Fitting a nanobody to a CRM domain

The site on this CRM domain-containing protein from Betaproteobacteria poses a mixed chemical problem. A binder must cover a helix whose small and nonpolar residues lie among charged ones, while also satisfying polar groups in the flanking loops. Every structure and outcome here is a computed estimate, presumably reasonable but not measured.

Target: MKSLSSAERRLLKARAHALRPVVTVGNQRLSASLLKEIETSLRAHDLIKIRVTGDDRDLRQAVLGEICNRTGASPVQHIGKILVVYRENTEPPAPAPKKRAVRKQPRRAKRSFQNT

Starting nanobody: QVQLQESGGGLVQPGGSLRLSCAASGFTFSPGNASWVRQAPGEGREWVSSIYWGEDDKYYADSVKGRFTIARDNVKNTLYLLMDSLKSDDTAVYYCAKGGLDQVTLLIKLYWGQGTQVTVSS

Predicted complex (target, then binder):
């Protein structure tokens, strides 16, 4: 687990602006399956956005802290009902063997497709 | 049973310093995130500072940045708030709060201490 400098956090906040939430934490519930989903997302991406419900900011902050404690991620941001965490991915990227041949990228209707 | 006990409050003149302590006991999750929150008379709660127990990730409200320092002692599971250059606006009851996951309900809970009074008076 790594502490972020102010400069690092600023850069990560800028990167996070365009991200979509990968998971939602509802009712301050942090199940084992939800933690596994967050872990999977952190293995795929070093920076992820998490939506959290609930009107109590102190509880949302506690959710952020527990996620970071359990996954080893660093807190980047808590704005409204959005949490941003970062964990440096030290695993090398998968070798570019494409299980599928390169194909034309599917075009999805933006925003009208299923949430990621 | 999680128990949080704040101490170190008192009466101090403007420009003075205090060190608050929060001892935690009975918590099944060893050190998680922890925060200081204050409440002035007739006002709502105001977040002051947070620290994440995995590293020295420290965060401060703008109103206290540069004057207050949050710190921890991992051996004692004790949180500190070092307050310098105190102003009358810092007068409040200061609470520590610790989050944790209830293993039975899987809900995140906040645990609060009883608070310690800080009074900055000329």
């Amino acid at each position: 687990m790594k502490s972020l400098s102010s400069a690092e956090r600023r850069l990560l906040k800028a990167r996070a602006h365009a991200l979509r939430p990968v998971v939602t934490v509802g009712n301050q519930r942090l199940s084992a399956s939800l933690l596994k989903e967050i872990e999977t997302s952190l293995r795929a991406h070093d920076l992820i956005k998490i939506r959290v419900t609930g009107d109590d900011r102190d509880l949302r902050q506690a959710v952020l802290g527990e996620i970071c404690n359990r996954t080893g991620a660093s807190p980047v941001q808590h704005i409204g009902k959005i949490l941003v965490v970062y964990r440096e991915n030290t695993e090398p990227p998968a070798p570019a063997p494409k299980k599928r041949a390169v194909r034309k990228q599917p075009r999805r209707a933006k925003r009208s497709f299923q949430n990621t | 049973q999680v128990q949080l006990q704040e101490s170190g409050g008192g009466l101090v003149q403007p420009g003075g310093s205090l060190r608050l302590s929060c001892a935690a006991s009975g918590f099944t999750f060893s050190p998680g995130n922890a925060s200081w929150v204050r409440q002035a008379p007739g006002e709502g709660r105001e977040w002051v500072s947070s620290i994440y127990w995995g590293e020295d990730d420290k965060y401060y409200a703008d109103s206290v940045k540069g004057r207050f320092t949050i710190a921890r002692d991992n051996v004692k599971n004790t949180l500190y708030l070092l307050m310098d250059s105190l102003k009358s606006d810092d007068t409040a009851v200061y609470y520590c709060a610790k989050g944790g996951l209830d293993q039975v309900t899987l809900l995140i809970k906040l645990y609060w201490g009883q608070g310690t009074q800080v009074t900055v008076s000329s």

Numbering runs sequentially along each chain, without an antibody scheme. All mutations are in the binder, and the baseline is the best design so far.

Problem 1. What do D57→E in CDR2 and I108→F in CDR3 do together?

Solution. Predicted affinity falls. Binder D57 only grazes the target, whereas I108 nestles against target L30, A62, V63 and E66. The candidate cannot be placed reliably. The ring may crowd that patch, although either mutation could be responsible.

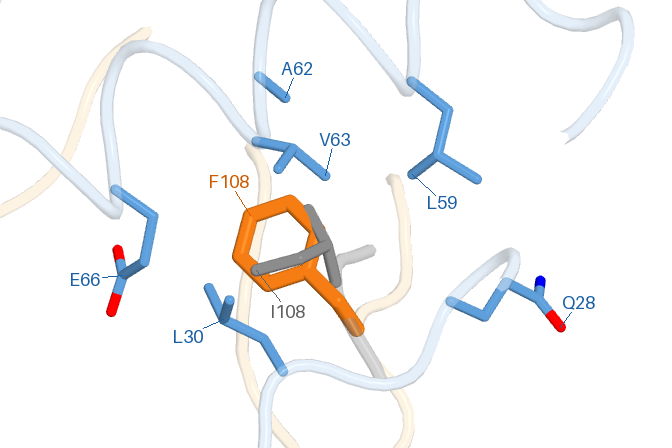
I108→F near target L30, A62 and V63, with the old side chain gray, the new one orange and target residues blue. Only one of the repeated predictions is pictured each time, with dashes for its possible hydrogen bonds; the discussion ignores those that don't recur across predictions.

Problem 2. How does S50→R in CDR2 fare with L101→S in CDR3?

Solution. The modelled interaction gets much weaker, and its geometry becomes uncertain. Binder S50 originally brushes target Q61, and L101 lies against target E66 and R70. Arginine may be too bulky, serine too small and polar, or both.

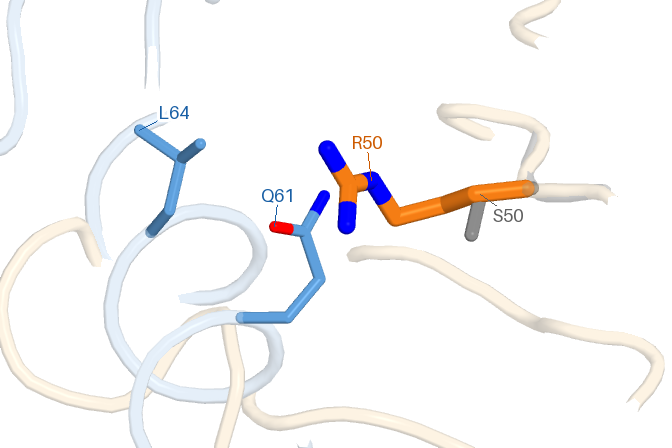
S50→R, overlaid on the baseline pose, near target Q61 and L64.

Problem 3. What follows from Y52→N in CDR2?

Solution. Predicted affinity decreases. The tyrosine hydrogen-bonds to target Q61 and rests on G65 and P75. No dependable pose emerges with asparagine, which probably cannot cover the surface that a ring spans.

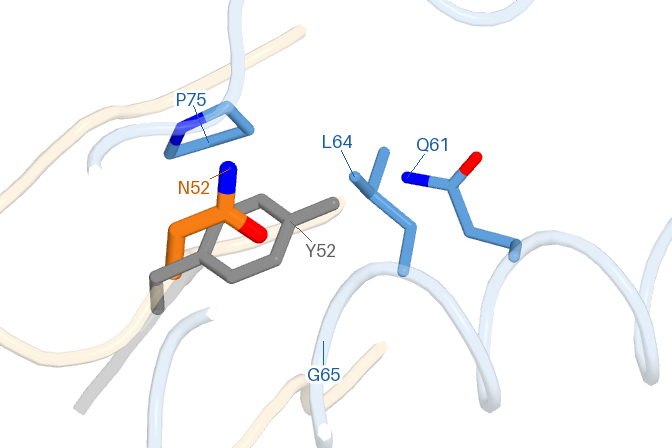
Y52→N, overlaid on the baseline pose, near target Q61, G65 and P75.

Problem 4. What does G54→R do in CDR2?

Solution. Predicted affinity rises, and R54 joins the baseline. Glycine makes no steady contact, but the long arginine hydrogen-bonds to target S3 and S74. Its neighbours may contribute too: binder W53 gains contacts with target C68 and the A73 backbone, and binder D56 bonds to target S3.

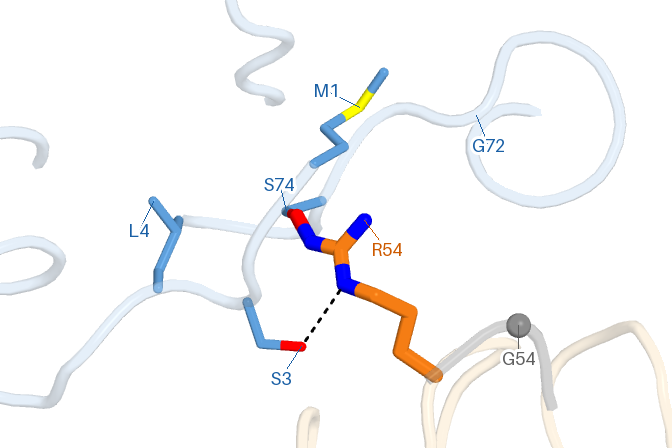
G54→R near target S3 and S74.

Problem 5. How does a candidate with Y52→R and D57→G compare?

Solution. It is far inferior by the score and has no trustworthy pose. Binder Y52 covers target L64, G65 and P75, a nonpolar surface that likely suits arginine poorly. D57 has little contact to lose, though glycine could loosen the loop.

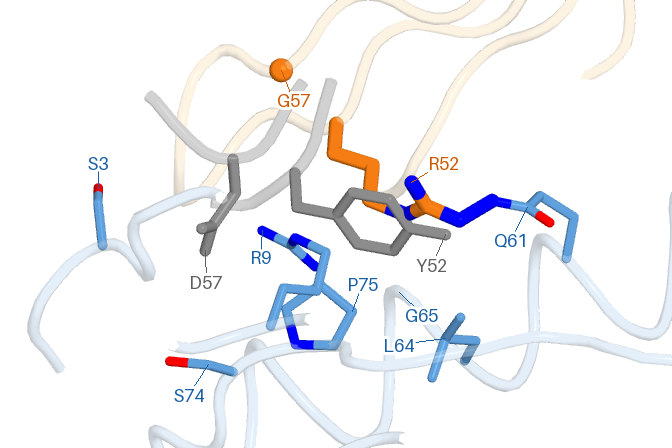
Y52→R and D57→G near target S3, L64, G65 and P75.

Problem 6. What happens with D56→P in CDR2 and T105→G in CDR3?

Solution. Predicted affinity falls sharply. In the baseline, binder D56 hydrogen-bonds to target S3, and T105 makes a backbone hydrogen bond with target R29. The candidate's placement is unresolved. Rigid proline or flexible glycine could each upset a contacting loop.

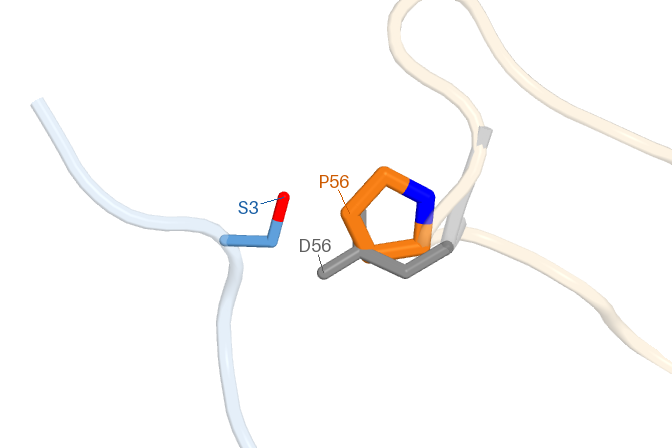
D56→P, overlaid on the baseline pose, near target S3.

Problem 7. What is the effect of L101→G alone?

Solution. The modelled interaction gets much weaker, leaving no reliable pose. Glycine has nothing to lay against target E66 and R70. This suggests that covering the hydrocarbon stems of those charged residues matters, though added flexibility may also hurt.

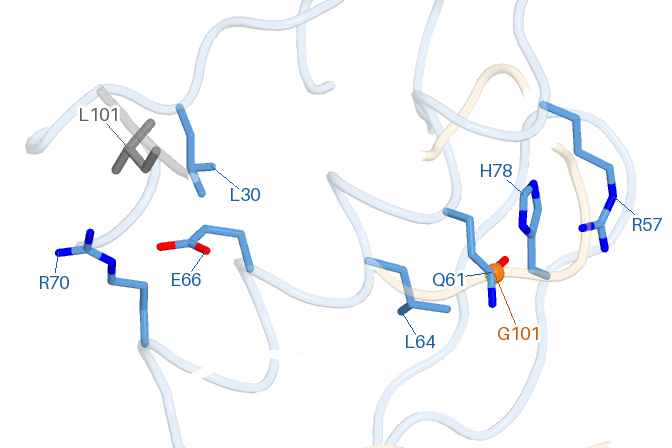
L101→G, overlaid on the baseline pose, with target L30, E66 and R70.

Problem 8. How does Y52→V fare?

Solution. Predicted affinity decreases. Valine touches target C68 in place of the tyrosine's partners Q61, L64, G65 and P75, and binder W53 loses its hold on target C68, G72 and A73. Being hydrophobic is apparently not enough at position 52.

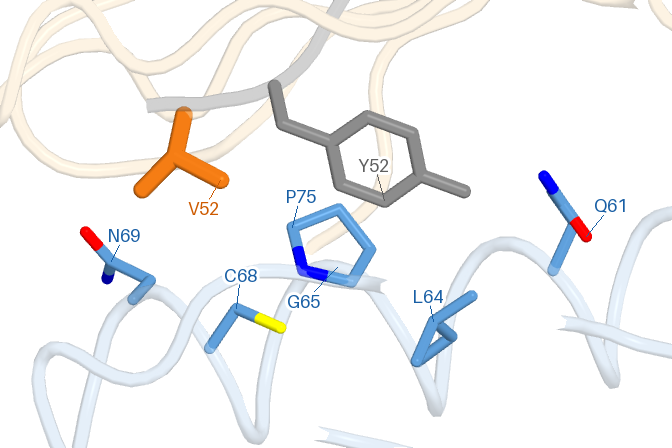
Y52→V near target G65, C68 and P75.

Problem 9. What does L107→D do in CDR3?

Solution. The candidate is inferior by the score. Leucine lies along target Q28 and R29, while aspartate forms a salt bridge with R29. Binder L106 loses its packing on that arginine, and binder W53 and D56 lose hydrogen bonds. The charge pair seemingly cannot repay these losses.

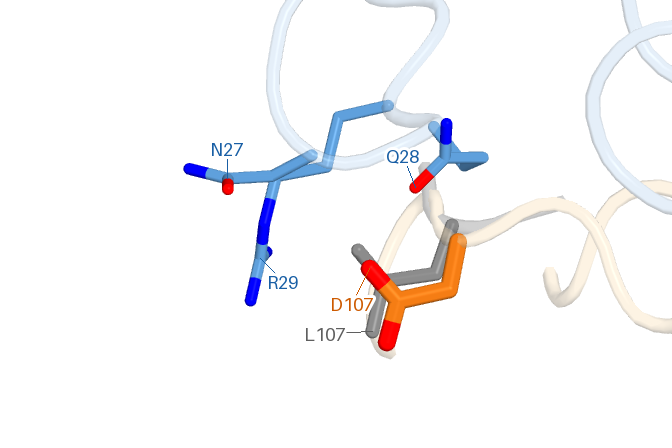
L107→D near target Q28 and R29.

Problem 10. What results from K58→T in CDR2 with I108→V?

Solution. Predicted affinity increases, and both mutations are kept. Valine preserves isoleucine's packing partners and its backbone bond to target Q28. Threonine skims target S3, where lysine had no steady contact. Binder L101 trades target E66 for L30, while W53 and D56 in CDR2 lose hydrogen bonds. These contacts do not clearly explain the gain.

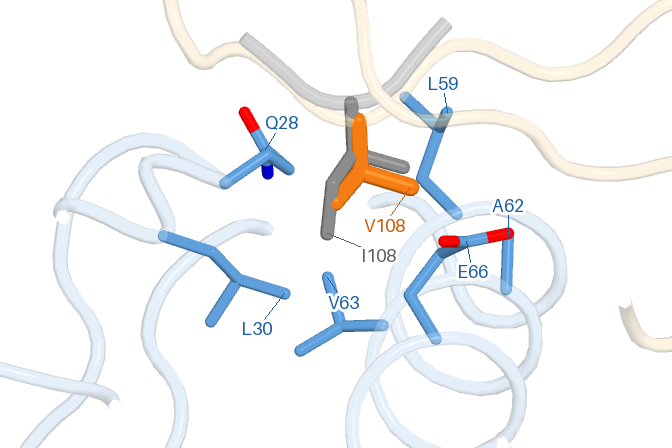
I108→V near target Q28, L30, A62 and V63.

Problem 11. How do Y52→F and L101→F perform together?

Solution. The modelled interaction gets stronger, so both enter the baseline. Binder F52 covers target L64, G65 and P75 but lacks the hydroxyl for bonding to Q61, a role that binder S50 takes up. F101 adds target E66 to leucine's partners L30 and R70, although binder T105 loses its backbone bond. Flat rings plausibly suit both patches, but neither can be credited alone.

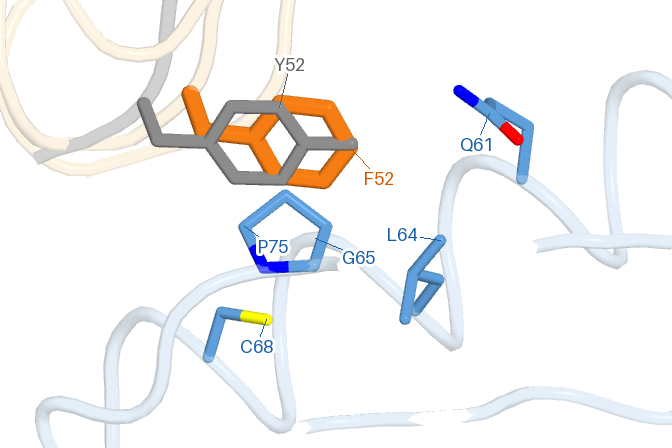
Y52→F near target Q61, L64, G65 and P75.

Problem 12. What about G32→S in CDR1 with G99→V in CDR3?

Solution. Predicted affinity falls. Position 32 makes no steady contact either way. Valine presses on target A62, which glycine only brushed, while binder S50, W53 and R54 each lose a contact. The added bulk may shift CDR2 out of place.

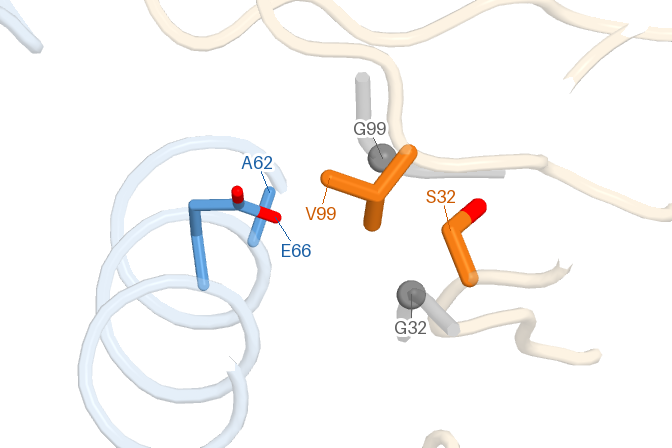
G99→V and G32→S, with target A62 and E66.

Problem 13. What does G99→I do by itself?

Solution. Predicted affinity decreases greatly, and no convincing pose remains. With only one mutation present, this points to a space beside target A62 too tight for a branched side chain.

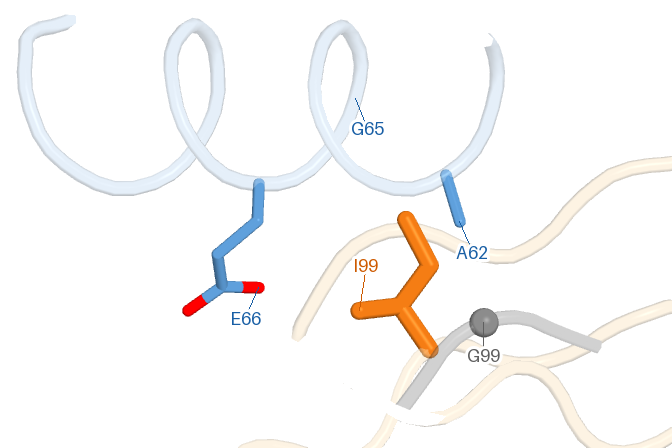
G99→I near target A62, G65 and E66.

Problem 14. How does A34→S in CDR1 fare with Q103→E in CDR3?

Solution. Predicted affinity is about unchanged, and the baseline stays. Position 34 has no steady partner. Glutamate turns a glancing contact with target R70 into a salt bridge, perhaps offset by binder R54 losing its packing on target K2 and S3.

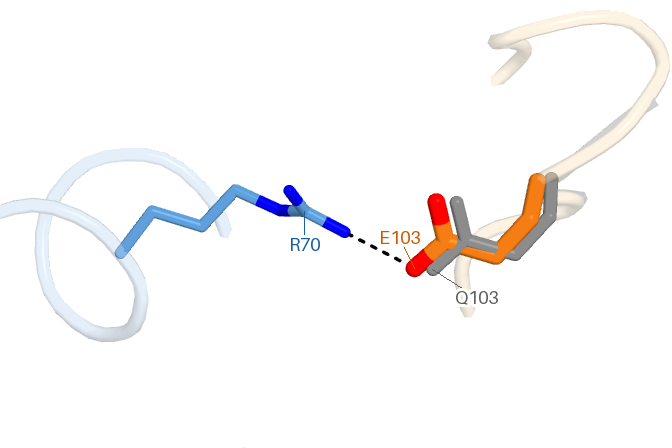
Q103→E near target R70.

Problem 15. What happens when G99→V is paired with V104→E in CDR3?

Solution. The modelled interaction gets weaker. Neither residue at 104 engages the target steadily. V99 again presses on target A62, while binder S50 loses target Q61 and binder F52 loses target L64, consistent with crowding at 99.

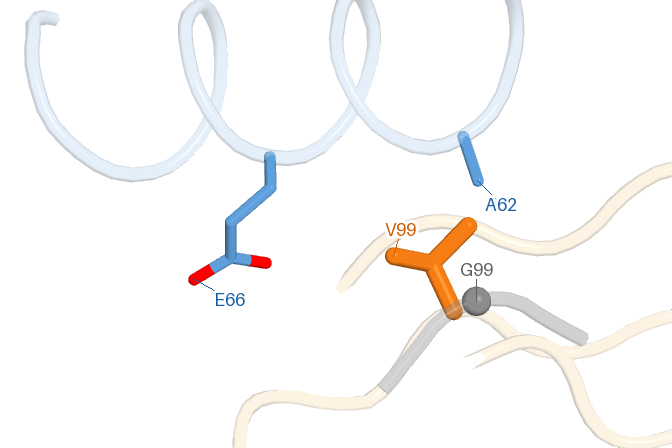
G99→V near target A62 and E66.

Problem 16. What is the effect of A34→S alone?

Solution. The candidate is about level by the score and is not adopted. Neither alanine nor serine makes a lasting target contact, so the hydroxyl appears to add little.

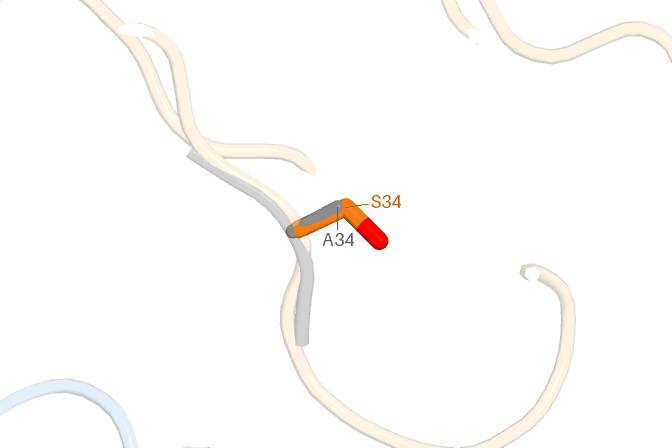
A34→S, with no target residue close enough to draw.

Problem 17. What do F52→L and R54→G do together?

Solution. Predicted affinity falls. Leucine keeps target G65 but loses L64 and P75, and glycine gives up arginine's hydrogen bonds to target K2 and S74. Both losses probably contribute.

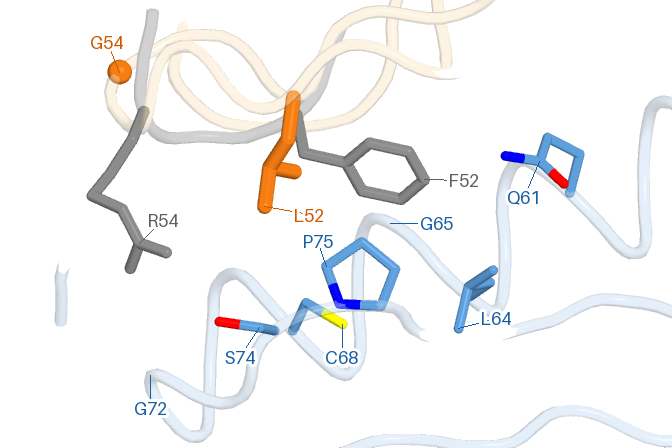
F52→L and R54→G near target L64, G65, S74 and P75.

Problem 18. How does W53→I fare with D57→S?

Solution. Predicted affinity holds roughly steady, and neither mutation is kept. Tryptophan touches target M1, C68, N69, G72 and A73, while isoleucine has no steady partner. Serine only grazes target S3, where aspartate packed. The contacts do not explain this tolerance, and W53 may contribute less than its footprint suggests.

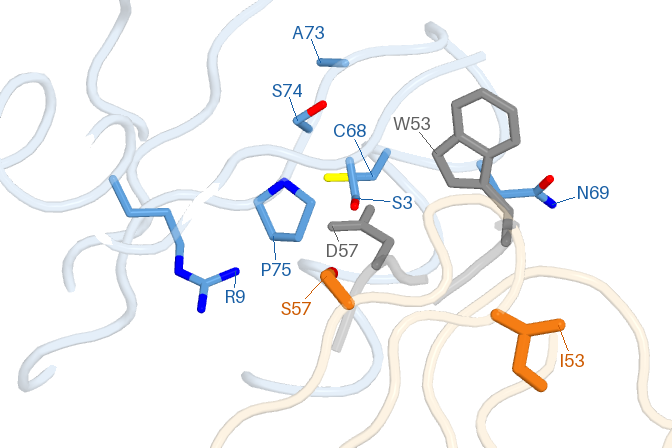
W53→I and D57→S near target S3, C68, N69 and A73.

Problem 19. What follows from R54→I with V108→Y?

Solution. The modelled interaction gets far weaker, with no reliable placement. Isoleucine cannot make arginine's side-chain hydrogen bonds, and tyrosine may overfill valine's place against target L30, A62 and V63. The two effects cannot be separated.

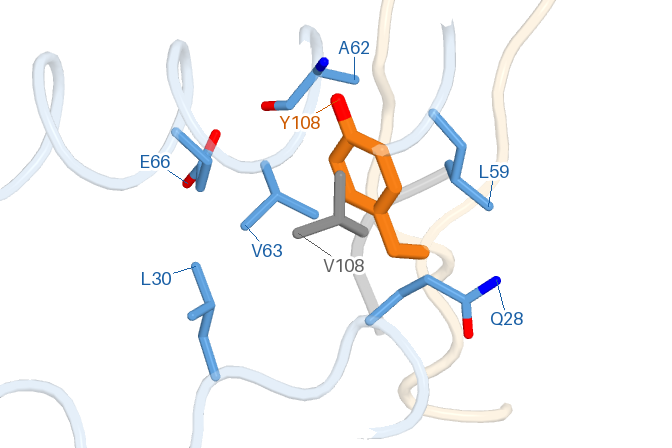
V108→Y, overlaid on the baseline pose, near target L30, A62 and V63.

The best design is candidate 11, carrying Y52→F, G54→R, K58→T, L101→F and I108→V. Its predicted affinity is far above the starting nanobody's, and its interface is modelled with confidence.

Final sequence: QVQLQESGGGLVQPGGSLRLSCAASGFTFSPGNASWVRQAPGEGREWVSSIFWREDDTYYADSVKGRFTIARDNVKNTLYLLMDSLKSDDTAVYYCAKGGFDQVTLLVKLYWGQGTQVTVSS

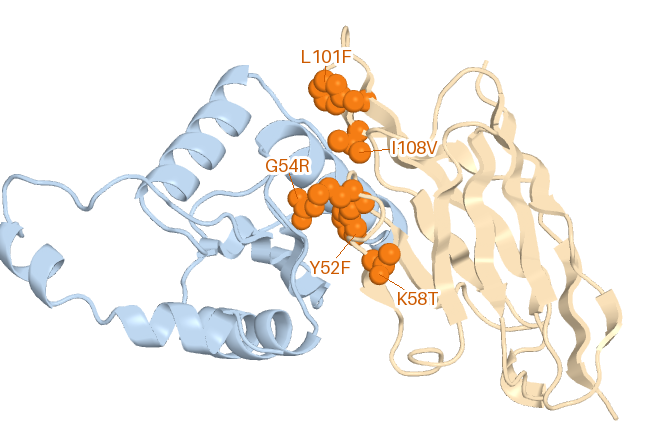
The final complex, with the target pale blue, the binder pale orange and side chains that differ from the start as orange spheres.

In CDR2, the predictions favor an aromatic ring at 52 over target L64, G65 and P75. They also favor a long hydrogen-bond donor at 54 reaching target S74 and the N-terminus, where arginine gives the only gain traced to a single mutation.

In CDR3, they favor a large hydrophobic residue at 101 against target L30, E66 and R70, a compact branched one at 108, and glycine at 99. Binder L106 and V108 pair backbones with target L30 and Q28, and framework R45 forms salt bridges with target D56 and D58, though no candidate tests L106 or R45.

The predictions argue against nonaromatic residues at 52, bulk at 99, small residues at 101, aspartate at 107 and probably rings at 108. New salt bridges to target R29 or R70 bring no predicted gain, so close packing looks like the better priority.